Designing a minibinder for an OsmC-like protein

The target is an OsmC-like protein from Actinomycetota.

Target sequence: MYQVRARSIGGGRAEVAAGTETIAFDASWASEPSGLPGPAELLASAFAACLLKNLERSGQLLPFRYDHAEVDVAARRQDAPPKFVEITWELRLVTDEPQHRVELLDRNLRQFGTVYNTLSAACTIEGRILTTPTSATS

Starting binder: GLVEEAFNLAKELKDPKKVAIARKAAREASPAIEDLFDAIYLNVVNGGTAESAEKEVEETAKVHELSEEEYEKKLEELKEIIEKALEAQ

Computed backbone of the complex, before any changes:
Amino acid sequence: MYQVRARSIGGGRAEVAAGTETIAFDASWASEPSGLPGPAELLASAFAACLLKNLERSGQLLPFRYDHAEVDVAARRQDAPPKFVEITWELRLVTDEPQHRVELLDRNLRQFGTVYNTLSAACTIEGRILTTPTSATS
Amino acid sequence: GLVEEAFNLAKELKDPKKVAIARKAAREASPAIEDLFDAIYLNVVNGGTAESAEKEVEETAKVHELSEEEYEKKLEELKEIIEKALEAQ
């Protein structure tokens, strides 16, 4: 069971206790952005975390070695009914693993993941892995 | 079929030492057999089924451009590798 507690702290701001951390977020209906992440950014962040956590797990299980990983995630919503309809992701790896191992990793990241599988039932998910050899990094 | 048999055998590799023996043997056999083993084994440890493992095995065979005859031969060899690892110790 995973549980969090969120509370308003005034001024349209809120916070959520998750694990040992507190995350500040925007709970306002103001027309001007507060600078804090709203629900959409928190959702995209959960998806990014899912990919990086599953990459680490697959790295140990395959194995799959990489020196660096970054992921960009975008979530697109529709107005009526209000929901997310598409999530896109791009995982960039610095690695010398051969392409056939990268392709195996890619398929396994798409197949396994609680957040990935949950969101894929509700919206289209598209993404890719891009690799750079360790000798070519700057 | 052959993938289901290999999947069921791989489910019995519960000991990490036996998994390491199987993976090492698969790697020494060929890159294709290594990837076939890992396609199956990742389905075992991540809550997949024989059906989901078969889908991954078929995609792996396409990546390595295996003919139908090569596919069957390599799956039989993989089964033998897993069986030998189960008998280790």

All structures and binding effects described here are predicted by computation, and none was measured in an experiment.

1. The binder's D38, on helix 3, forms a salt bridge with target R101 and rests against target L62, so what does D38Q do? Predicted binding is much weaker, and the starting design remains the current lead. The candidate cannot be placed reliably on the target, so its contacts are unknown. Glutamine can still form hydrogen bonds, but it is longer and uncharged, which suggests that polarity alone cannot replace the pairing with arginine.

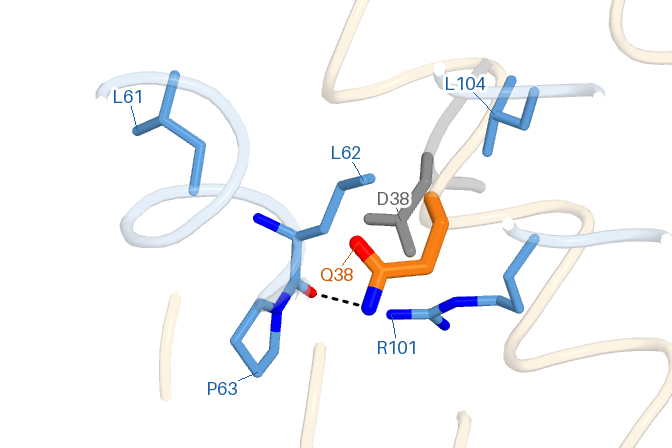
D38Q near target L61, L62, P63, R101 and L104, with the old side chain in gray, the new one in orange and target residues in blue. The close-ups each come from a single predicted structure, whose polar contacts are dashed; the text goes by what most predictions agree on, which may be fewer bonds.

2. One turn earlier, binder D35 hydrogen-bonds to target H100 and also forms a salt bridge with target R101. How does the charge reversal D35K fare? The modelled interface deteriorates, and no dependable binding arrangement emerges. The likely cost is the loss of a carboxylate that suits both the histidine and the arginine.

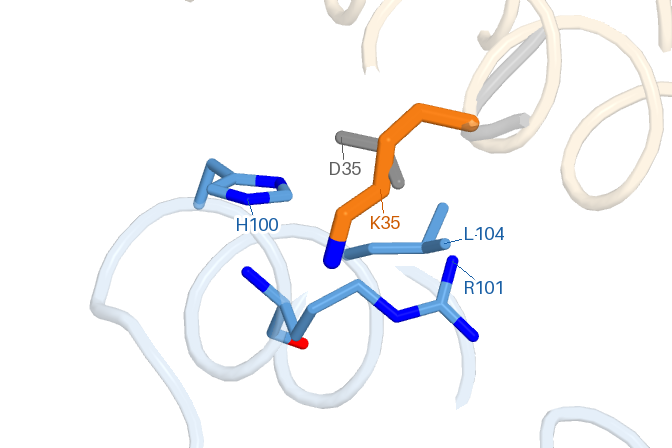
D35K laid onto the earlier design's pose, beside target H100, R101 and L104.

3. What if D38M puts a flexible, nonpolar side chain where the binder's aspartate meets target L62 and R101? The mutation is predicted to be very harmful, and the binder's position becomes uncertain. Methionine is in principle a good neighbor for leucine, but any such packing apparently cannot make up for the salt bridge.

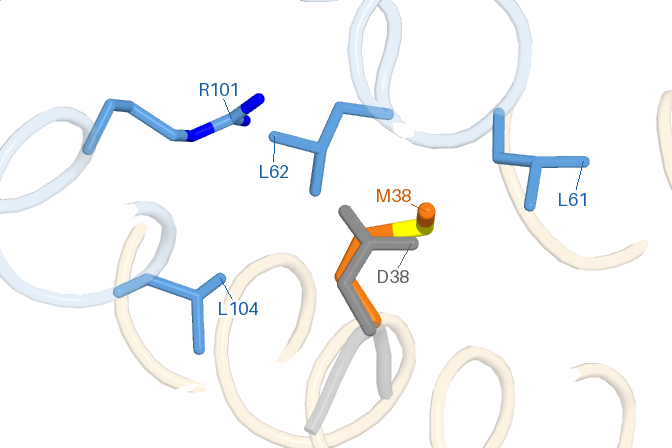
D38M among target L61, L62, R101 and L104.

4. On helix 4, binder E56 lies against target R107 and Q111 and forms a salt bridge with the arginine. What follows from E56K? Predicted binding is weaker. K56 touches only Q111, and the binder shifts. Its R23 gives up hydrogen bonds to the backbone of target L61 and L62, instead bonding to the backbone of target H100 and touching target L104. Binder P16 meets target P63, while binder D35 loses its hydrogen bond to H100. Replacing attraction to R107 with repulsion plausibly drives this rearrangement.

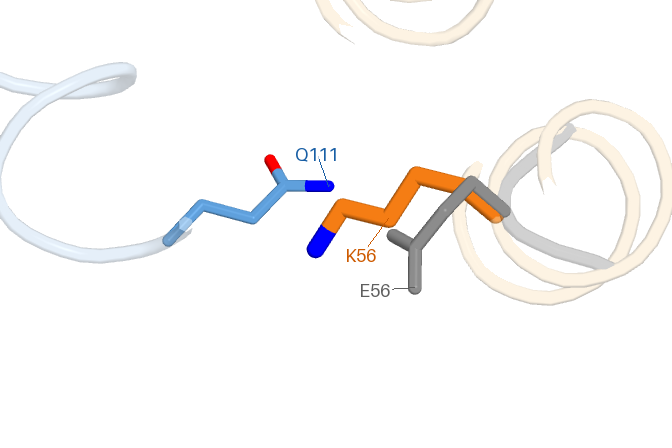
E56K beside target Q111, with the old binder laid onto the new pose.

5. Can a short polar side chain, introduced by D38S, stand in for the binder aspartate that contacts target L62 and R101? The modelled interface deteriorates sharply, leaving no trustworthy picture of the complex. Serine has less reach and no charge, so it probably cannot hold R101 as aspartate does.

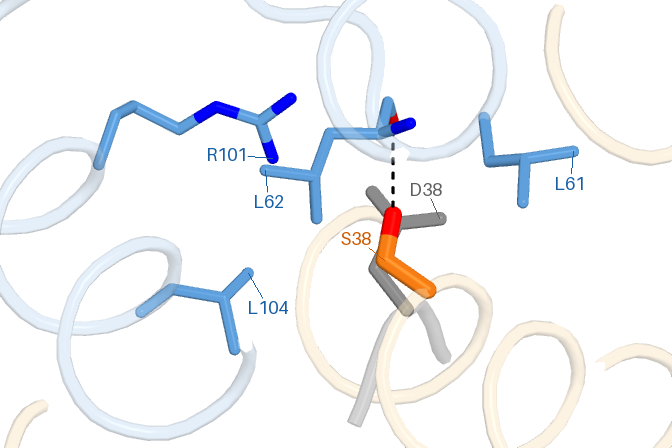
D38S with target L61, L62, R101 and L104.

6. What happens when E56R places arginine where the binder's glutamate pairs with target R107 and touches target Q111? This is predicted to be harmful, and the candidate's placement is too uncertain for contacts to be read. Lysine and arginine both do worse than glutamate here, consistent with R107 favoring an oppositely charged partner.

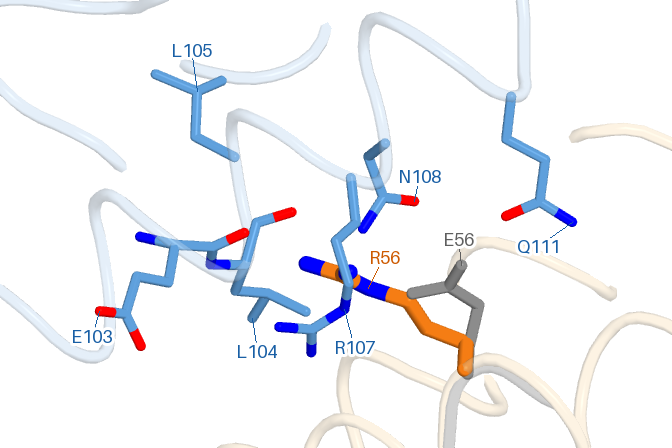
E56R laid onto the earlier design's pose, near target residues including L104, R107, N108 and Q111.

7. Binder V45, on helix 3, only grazes target R57 and L61. Does the larger side chain of V45L make a difference? It is predicted to be harmless but offers no clear gain, so valine stays. L45 settles against L61 and binder E34 against target R101, while binder L42 loses touch with target N108. These small gains and losses may simply cancel.

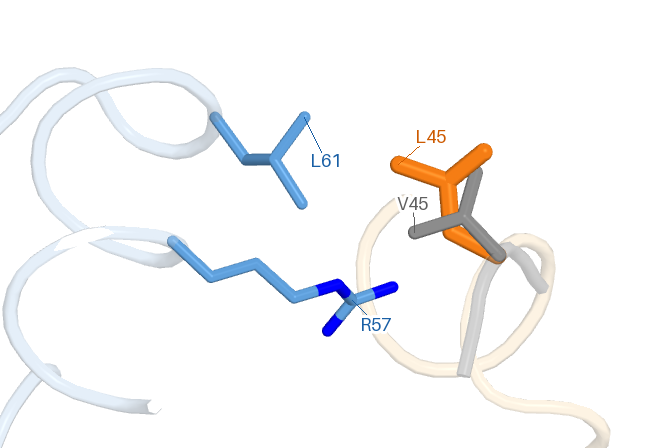
V45L next to target R57 and L61.

8. How does the binder respond to D35I, which puts a branched hydrocarbon in place of the aspartate bonded to target H100 and R101? Predicted binding is far weaker, with no well-defined complex. The isoleucine side chain can form neither a hydrogen bond nor a salt bridge, which probably leaves this polar patch poorly matched.

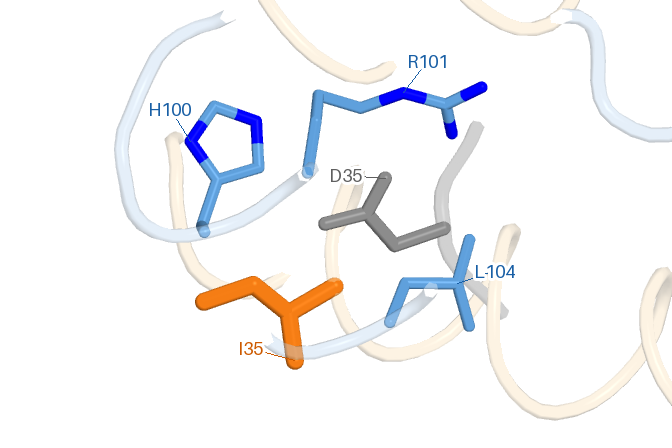
D35I near target H100, R101 and L104.

9. And if D35A trims that same partner of target H100 and R101 to a methyl group? The modelled interface deteriorates greatly, and again the binder cannot be positioned with confidence. Alanine is unlikely to crowd anything, so the result points to the missing aspartate interactions more than to a lack of room.

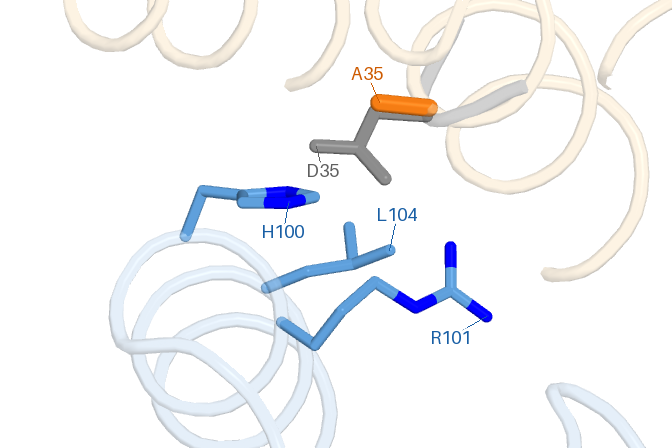
D35A laid onto the earlier design's pose, with target H100, R101 and L104.

10. Binder E34, on helix 3, makes only glancing contact with target R101. What comes of removing its charge with E34Q? The modelled interface improves, and this candidate becomes the current lead. Q34 now rests against R101. Since binder D35 and D38 already pair with that arginine, a neutral amide may fit alongside them more easily than another negative charge.

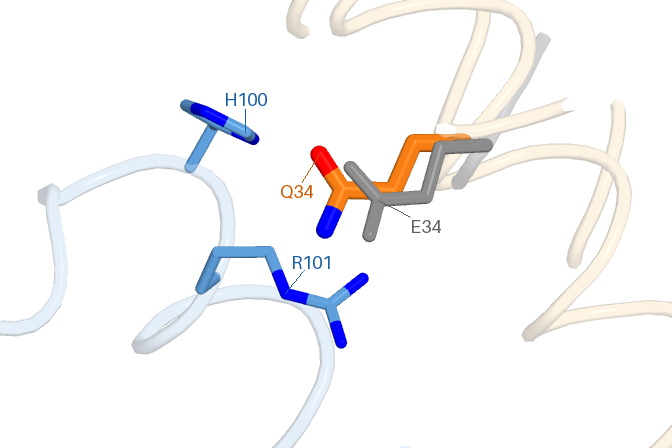
E34Q beside target H100 and R101.

11. In the current lead, which carries E34Q, binder E59 on helix 4 leans on target R107. What is the effect of E59K? Predicted binding is weaker, so glutamate is retained. K59 still touches R107, but binder V63 loses contact with target H100. A contact can persist while its chemistry worsens, and here the neighboring positive charges probably repel.

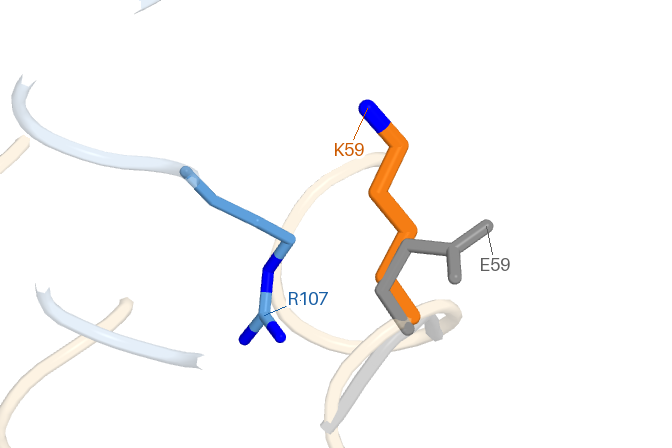
E59K next to target R107.

12. Further along helix 4, binder H64 sits against target H100. Can leucine do the same job in H64L? The mutation is predicted to be severely harmful, and it yields no reliable binding geometry. Histidine's flat, polar ring may suit H100 in a way that a branched aliphatic group cannot, although a single replacement does not separate shape from polarity.

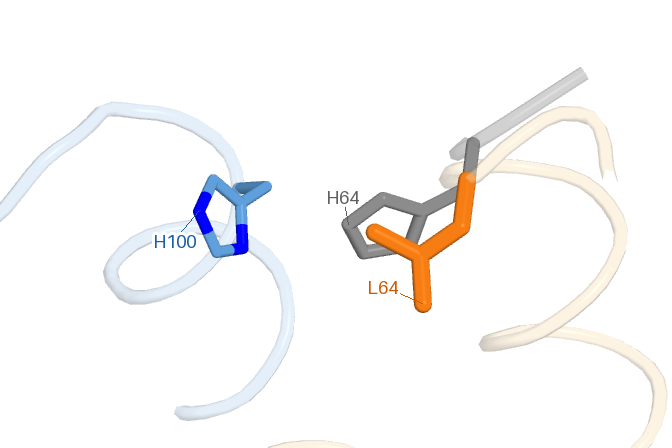
H64L beside target H100.

13. Binder N43, on helix 3, hydrogen-bonds to target Q111 and touches target F112. What does lengthening it through N43Q bring? Predicted binding is stronger, and the current lead now carries E34Q+N43Q. Q43 makes the same kinds of contact with the same partners, so the contacts alone do not explain the gain. Perhaps the extra methylene lets the amide reach Q111 with less strain.

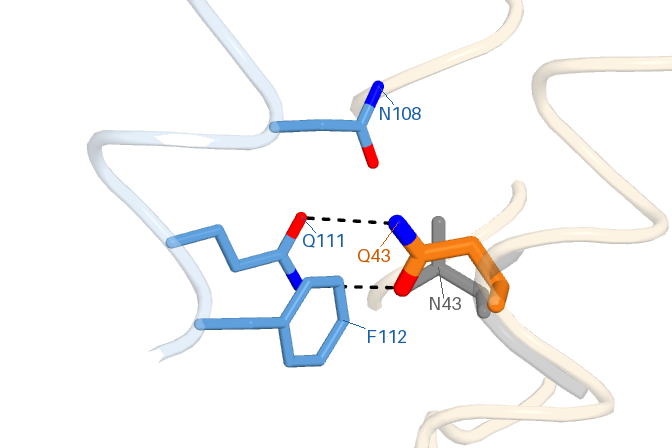
N43Q with target N108, Q111 and F112.

14. Binder D35 now nestles against target H100 as well as hydrogen-bonding to it, and still pairs with target R101. Would the polar ring of D35H serve here? The modelled interface deteriorates badly, and where the binder sits is unclear. Histidine can form hydrogen bonds but, like the other replacements at this position, lacks the negative charge that seems to matter. The contacts do not explain why lysine's penalty is milder.

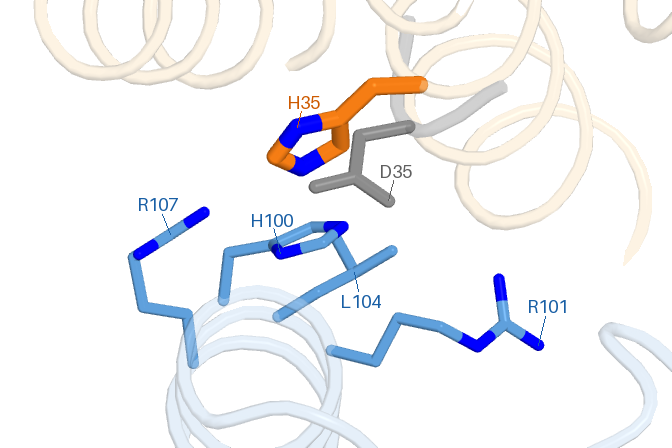
D35H among target H100, R101, L104 and R107.

15. Binder L42, on helix 3, is in contact with target L61, L62 and N108. How does shortening it with L42A turn out? It is predicted to be helpful, making E34Q+L42A+N43Q the current lead. A42 touches only L61, and binder Y41 now rests on that leucine too. The smaller side chain may let the helix sit more comfortably and bring the tyrosine into play.

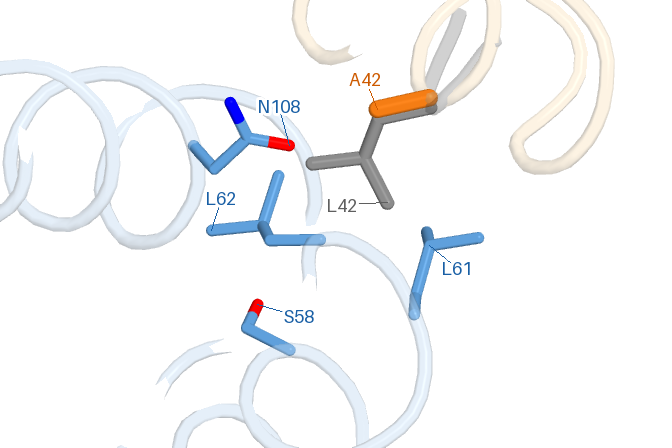
L42A near target S58, L61, L62 and N108.

16. What does E59R do where the binder's glutamate lies against target R107? Predicted binding is much weaker, and the current lead is unchanged. No credible arrangement is available to inspect, but the result agrees with E59K in suggesting that positive charge is unwelcome beside R107.

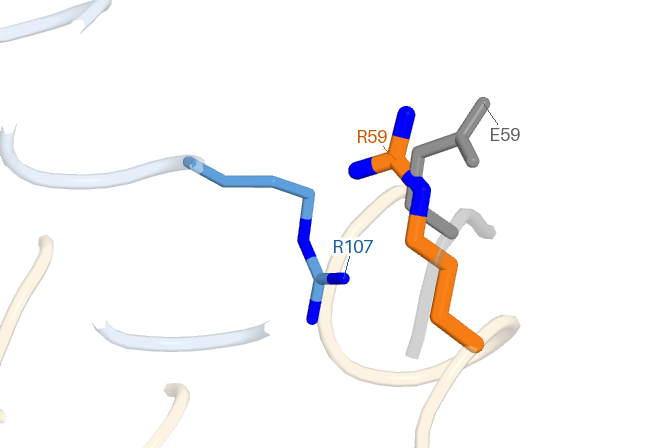
E59R beside target R107.

17. Binder A39, on helix 3, just brushes target L104. What happens when A39G removes its methyl group? The modelled interface improves, and the mutation joins the current lead. G39 still only brushes L104, while binder E56 stops packing against target R107 but keeps the salt bridge. These contacts do not account for the gain. Glycine usually destabilizes a helix, though here it might permit a slightly better fit.

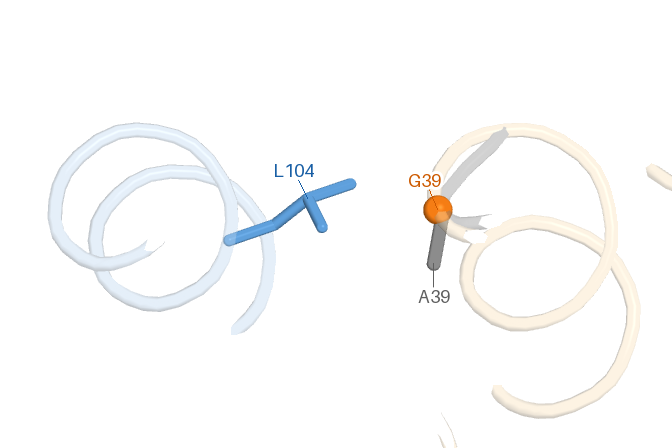
A39G next to target L104.

The best design of the series carries E34Q+A39G+L42A+N43Q. Its predicted binding is far stronger than that of the starting design, and its interface is modelled with confidence.

Final binder: GLVEEAFNLAKELKDPKKVAIARKAAREASPAIQDLFDGIYAQVVNGGTAESAEKEVEETAKVHELSEEEYEKKLEELKEIIEKALEAQ

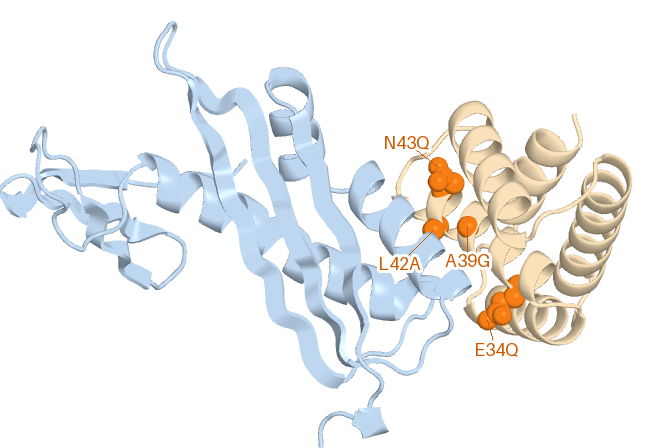
The whole final complex, with the target in pale blue, the binder in pale orange and the side chains that differ from the start as orange spheres.

Against this target, the predictions favor well-placed acids facing the arginines. Binder D35 and D38 pair with target R101, and every replacement tried at either position is predicted to be harmful. Near target R107, glutamate is favored over lysine or arginine at binder positions 56 and 59. Negative charge is not preferred everywhere, however: at binder position 34, neutral glutamine does better beside R101.

The predictions also favor histidine over leucine at binder position 64, against target H100, and glutamine over asparagine at position 43, against target Q111 and F112. Small residues suit binder positions 39 and 42, near target L104 and L61 respectively, while valine and leucine do about equally well at 45. Binder R23, N46 and T60 supply further hydrogen bonds, to the target's L61 and L62 backbone, R57 and R107 respectively, though their importance is untested. The changes to avoid, by these predictions, are removing either aspartate, exchanging binder H64 for leucine and placing positive charge opposite target R107.